The target was the large ribosomal subunit protein bL12, from Actinomycetes.

Target sequence: MHAEPRAWSSTGAAARARRNEELLHSIEEMSLIDLADFVRAFEARFDVVSAGAPTVVSASGESAPAIEQQDEFDVVLQDAGNQKLRVIREVRALTNLGLSEAKDLVDSTPRPLLSKVSRETAERAKSQLERAGASVEVR

Starting binder: SYAEGMTEAEKREKLREFMKEKNRVYASEFDEIDASGASEEEKERQIAALARKEEGEIAKYRAKLQ

Every structure and outcome here was computed, and none was measured in the laboratory.

## Mutant 1

We begin with A27I, F30D and D31S, together predicted to be harmful. The binder's Phe30 had nestled against the target's Leu85, Ile88, Arg89 and Leu99, while its Asp31 paired with that arginine. No reliable placement emerged, plausibly because aspartate suited this greasy patch poorly and serine gave up the charge pair.

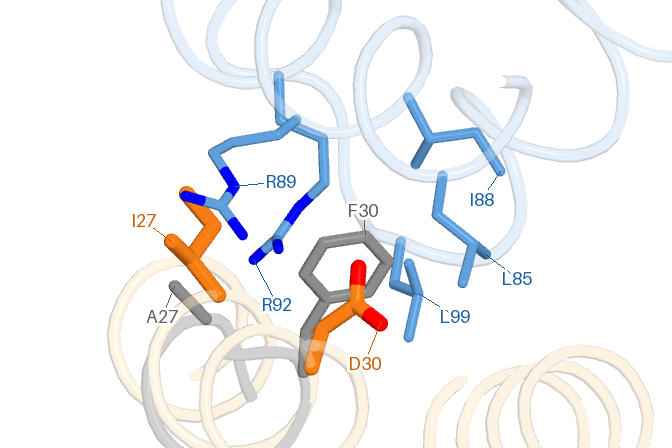
F30D and A27I on the earlier pose near target Leu85, Arg92 and Leu99, with old side chains gray, new ones orange and target residues blue. In every panel, a dashed line is a polar contact in that particular model; the text counts only contacts that most of the models share.

## Mutant 2

N23D with D34E left the prediction essentially unchanged. The binder's Asn23 had hydrogen-bonded to target Arg92, and its Asp34 had formed a salt bridge with target Arg89. Acids could suit both arginines, but the mutant's placement was too uncertain to tell.

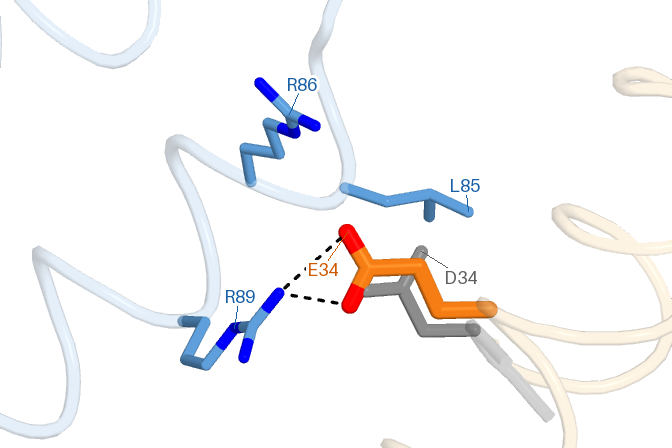
D34E beside target Leu85, Arg86 and Arg89.

## Mutant 3

With I47K and E55K, the modelled interface deteriorated, leaving no dependable pose. The binder's Ile47 had rested on target Leu85 and Leu99, whereas its Glu55 only grazed target Ser100. A charge between leucines seemed the likelier problem.

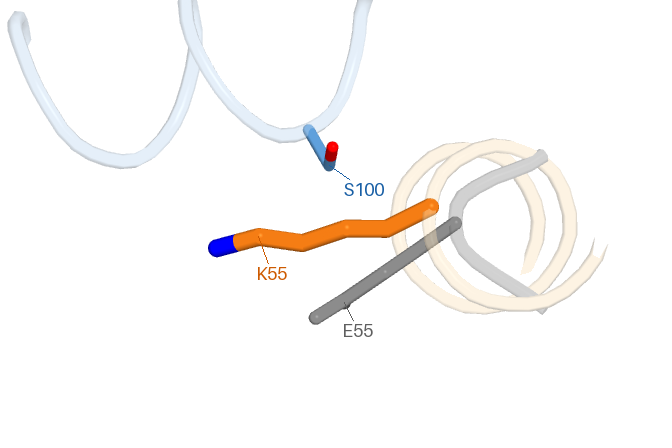
E55K on the earlier pose, near target Ser100.

## Mutant 4

N23H and I47V brought a large predicted gain and became the running best. His23 lay against target Gly98, replacing asparagine's hydrogen bond to target Arg92. The shorter Val47 kept target Leu85 but released Leu99.

Elsewhere, the binder's Asp31 bridged to target Arg92, its Ala51 reached target Lys103, and its Glu54 gained a hydrogen bond to the backbone of target Ser100. The helices may have settled better, though neither swap could be credited alone.

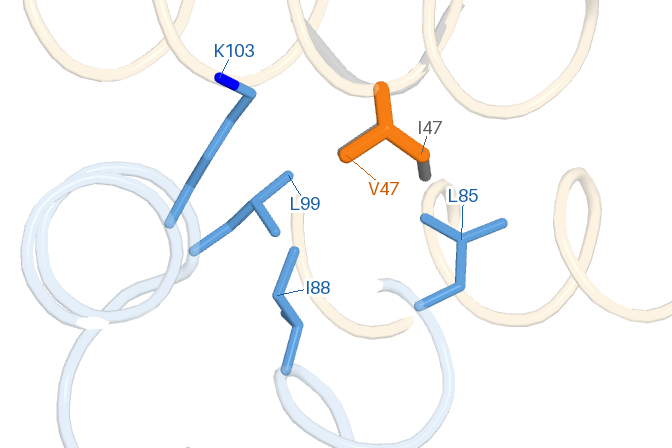
I47V among target Leu85, Ile88, Leu99 and Lys103.

## Mutant 5

V47L and E54P came out far behind in the prediction, without a trustworthy pose. The binder's Val47 had touched target Leu85, and its Glu54 had hydrogen-bonded to the backbone of target Leu99 and Ser100. Proline could not supply those bonds and probably disturbed the helix.

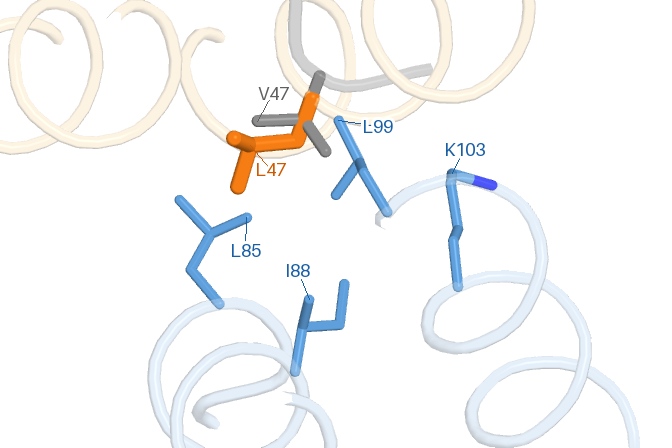
V47L on the earlier pose, near target Leu85 and Leu99.

## Mutant 6

Pairing F30Y with V47L was expected to reduce affinity sharply. Both binder positions had leaned on target Leu85, and both grew. Crowding was one possible explanation, but the model could not place the mutant with confidence.

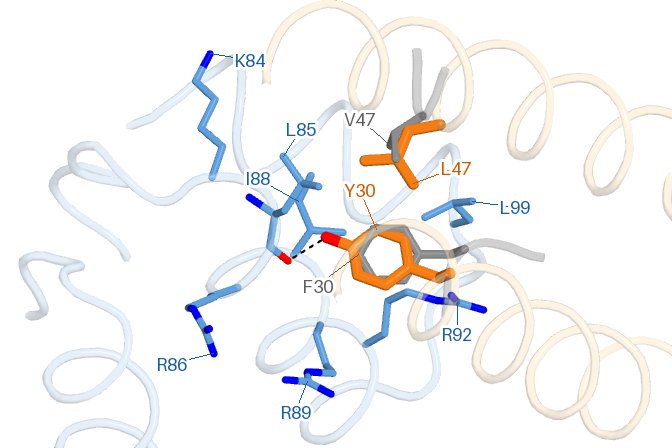
F30Y and V47L near target Leu85, Ile88 and Leu99.

## Mutant 7

F30Y, V47W and E55Y together produced a large predicted loss. The binder's Glu55 had been peripheral, but the other swaps added bulk where it met target Leu85. The pose became uncertain, perhaps for lack of room.

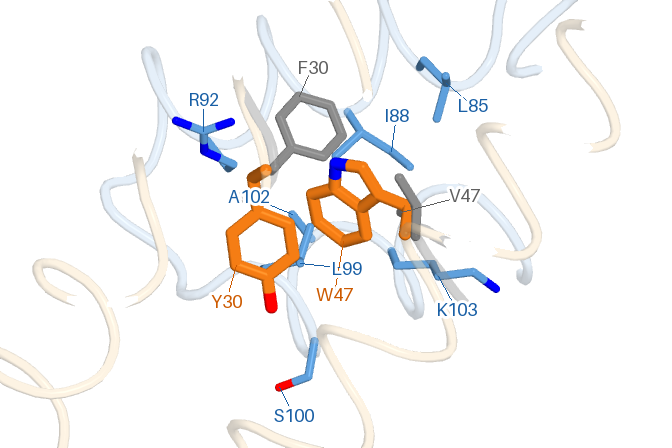
V47W and F30Y on the earlier pose, near target Leu85, Ile88 and Leu99.

## Mutant 8

F30D, A48Q and A51L were predicted to be very harmful, and no clear pose survived. Aspartate again replaced the binder's hydrophobic contact with target Leu85 and Leu99. Its two alanines had sat near target Lys103, with Ala51 also against target Ser100, where longer side chains may have fitted badly.

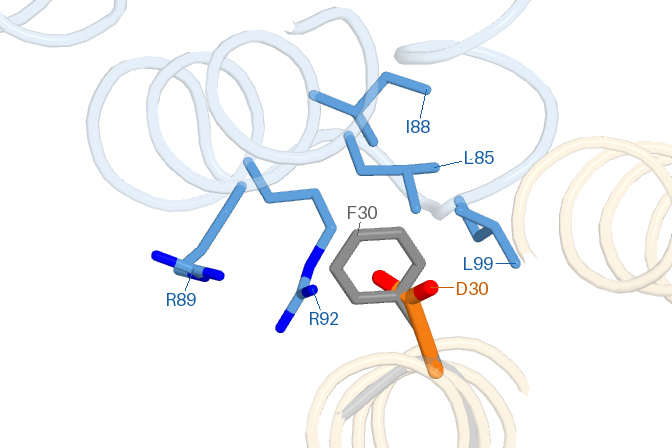
F30D on the earlier pose, facing target Leu85, Ile88 and Leu99.

## Mutant 9

Under V47W and E55G, the modelled interface deteriorated badly. No convincing placement remained. Tryptophan may have overfilled valine's space beside target Leu85, while glycine, replacing a residue that merely brushed target Ser100, may have loosened the binder's helix.

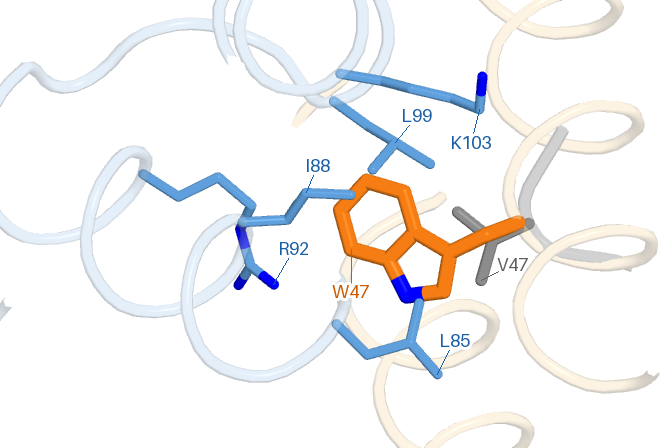
V47W on the earlier pose, near target Leu85, Leu99 and Lys103.

## Mutant 10

L50F plus E55L fell well behind in the prediction. The binder's Leu50 had pressed against target Leu99, with its Glu55 at the fringe. A rigid ring might have spoiled that leucine pairing, though there was no reliable pose to check.

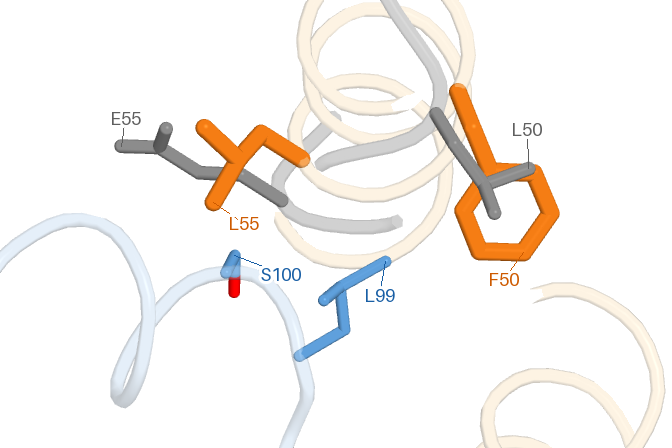
E55L and L50F on the earlier pose, beside target Leu99 and Ser100.

## Mutant 11

For M19H and E54V, the predicted loss was large and the placement doubtful. The binder's Met19 had hardly reached target Glu101. Valine, however, could not reproduce Glu54's hydrogen bonds to target Leu99 and Ser100, making it the stronger suspect.

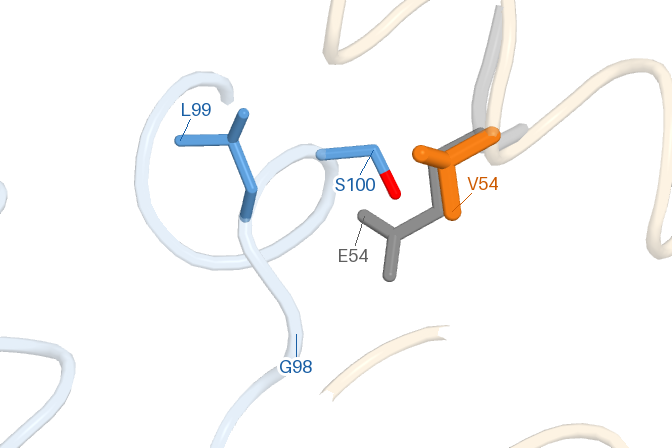
E54V on the earlier pose, by target Gly98, Leu99 and Ser100.

## Mutant 12

A27G and E44Q were predicted to be helpful, and this mutant became the running best. Gly27 skimmed target Arg92 just as alanine had, and Gln44 lay on target Leu85 just as glutamate had. The contacts did not explain the gain.

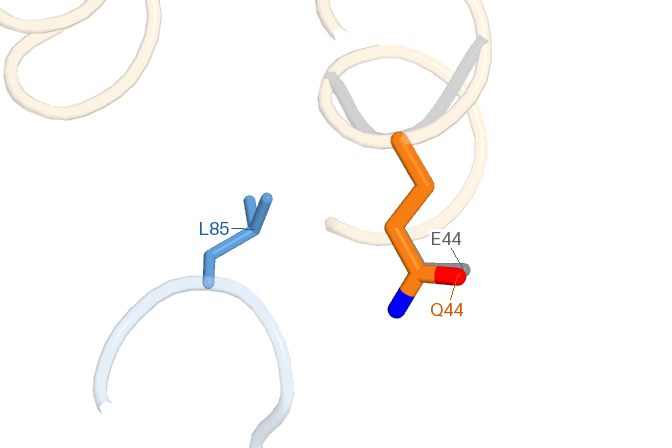
E44Q beside target Leu85, with the old binder laid onto the new pose.

## Mutant 13

F30Y with D31E was expected to reduce affinity greatly. Tyr30 kept phenylalanine's partners and added a hydrogen bond to the backbone of target Leu85. Glu31 bridged to target Arg89 instead of Arg92, and the binder's Ala51 lost target Lys103. Notice that an extra hydrogen bond did not ensure a gain, perhaps because accommodating it shifted the binder.

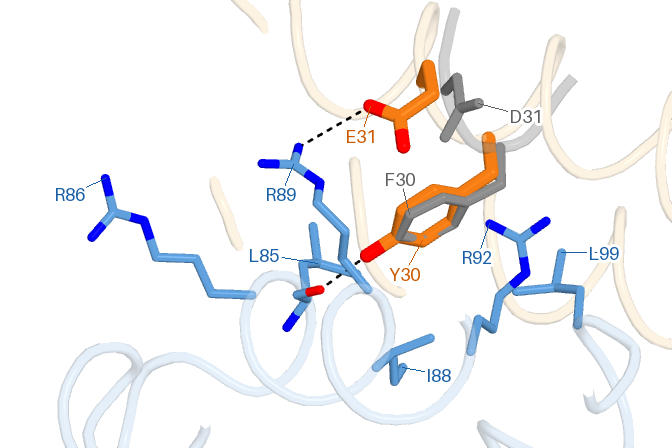
F30Y and D31E near target Leu85, Arg89 and Arg92.

## Mutant 14

R16L and A51T proved strongly harmful in the prediction. Leu16 lost arginine's faint touch on target Leu32. Thr51 retained alanine's contacts with target Leu99, Ser100 and Lys103, and the binder's Glu55 settled onto that serine. These contacts offered little explanation, although threonine generally suits helices less well than alanine.

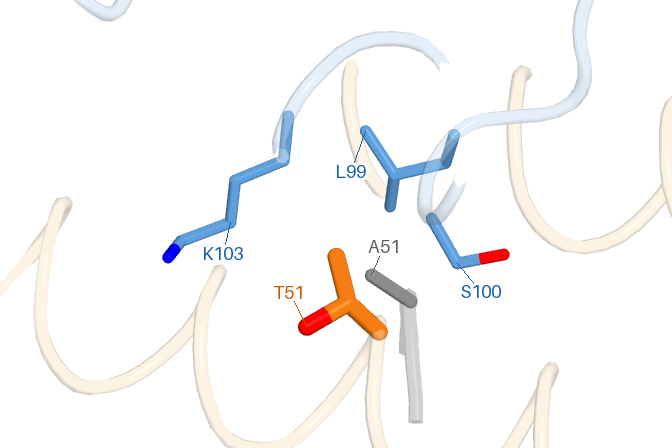
A51T against target Leu99, Ser100 and Lys103.

## Mutant 15

With H23W, F30L and E55K, the modelled interface improved, and all three were carried forward in the running best. Where histidine had touched target Gly98, Trp23 spread over target Arg92 and Asn96, hydrogen-bonding through its own backbone to that arginine and also bonding to the backbone of target Leu97. Leu30 kept target Leu85, Arg89 and Leu99 but left Ile88. Lys55 remained marginal.

The binder's Tyr26 now met target Leu99, and its Ile33 and Asp34 met target Leu85. Meanwhile, its Asp31, Gln44 and Ala51 lost their holds on target Arg92, Leu85 and Lys103, respectively. The smaller leucine may have let its neighbours approach, but no swap was tested alone.

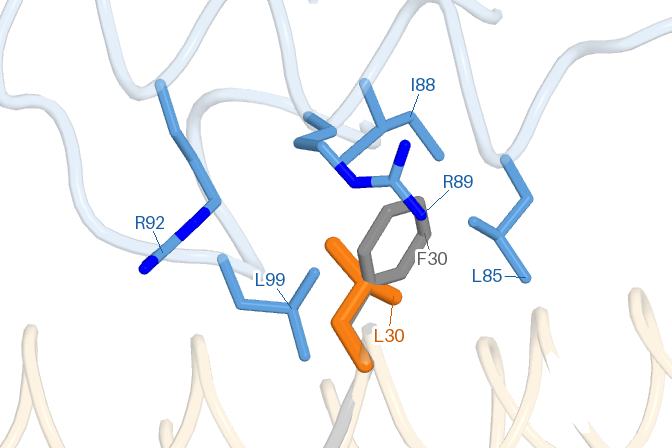
F30L near target Leu85, Arg89 and Leu99, with the old binder laid onto the new pose.

## Mutant 16

W23R, L30Y and A51R led to a steep predicted loss, with no credible pose. Arginine replaced the binder's tryptophan beside target Arg92, inviting repulsion. The other swaps enlarged side chains that had rested on target Leu99, possibly crowding it.

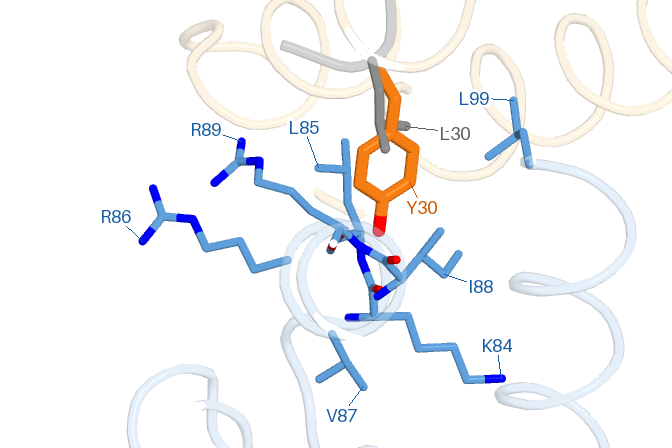
L30Y on the earlier pose, near target Leu85, Arg89 and Leu99.

## Mutant 17

G27A and E40R came out far behind in the prediction, their placement unresolved. The binder's Gly27 had only skirted target Arg92, and its Glu40 the target stretch from Asn82 to Leu85. Such light contacts explained little, though reversing a charge near target Lys84 may have hurt.

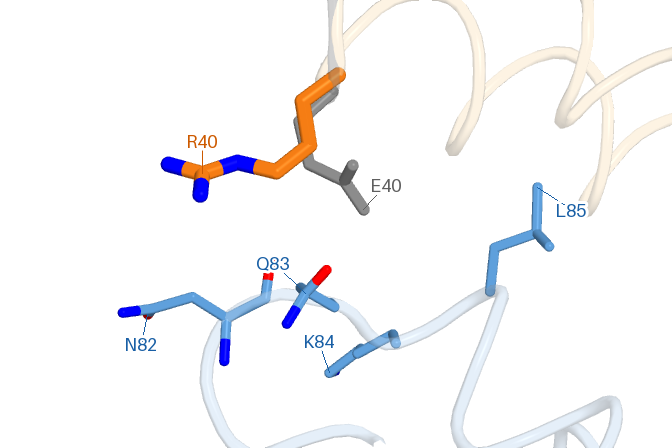
E40R on the earlier pose, near target Asn82, Gln83, Lys84 and Leu85.

## Mutant 18

D34L, Q44G and E54Y were expected to reduce affinity markedly. The binder's Gln44 had contributed little contact, but its Asp34 had bridged to target Arg86 and Arg89, and its Glu54 had bonded to target Leu99 and Ser100. Removing both acids probably outweighed any relief of repulsion from target Glu101, and no firm pose remained.

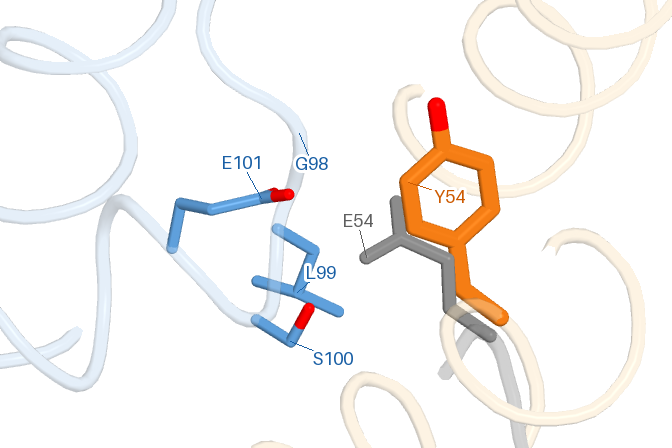
E54Y on the earlier pose, beside target Leu99, Ser100 and Glu101.

## The overall best

Mutant 15 finished far ahead of the start in the prediction, with a confidently modelled interface. It carried N23W, A27G, F30L, E44Q, I47V and E55K.

Final binder: SYAEGMTEAEKREKLREFMKEKWRVYGSELDEIDASGASEEEKQRQVAALARKEKGEIAKYRAKLQ

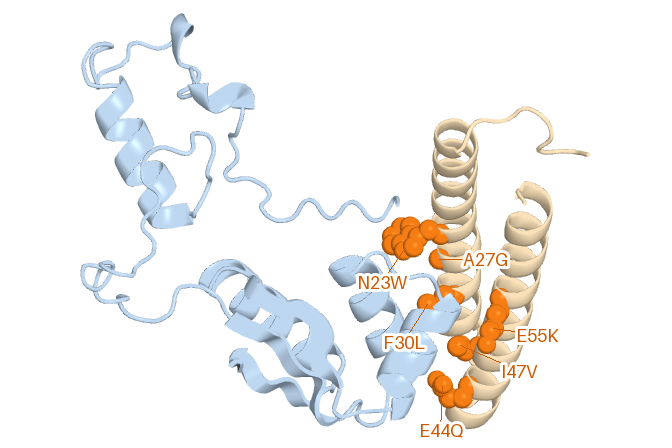
The final complex, with the target pale blue, the binder pale orange and side chains that differ from the start as orange spheres.

So what did this target want? The predictions favored hydrophobic cover for its Leu85 and Leu99, centred on modestly sized binder residues: Leu30, Val47, Leu50 and a small Ala51, supported by Tyr26, Ile33 and Lys43. Around that core, they favored tryptophan at binder position 23 against target Arg92 and Asn96, aspartates at 31 and 34 facing the target's arginines, and glutamate at 54 bonding to the backbone of target Leu99 and Ser100.

They disfavored mutants with aspartate or tyrosine at binder position 30, lysine, leucine or tryptophan at 47, extra bulk at 50 or 51, or the loss of Glu54. Because swaps always came in groups, each of these preferences remained an inference.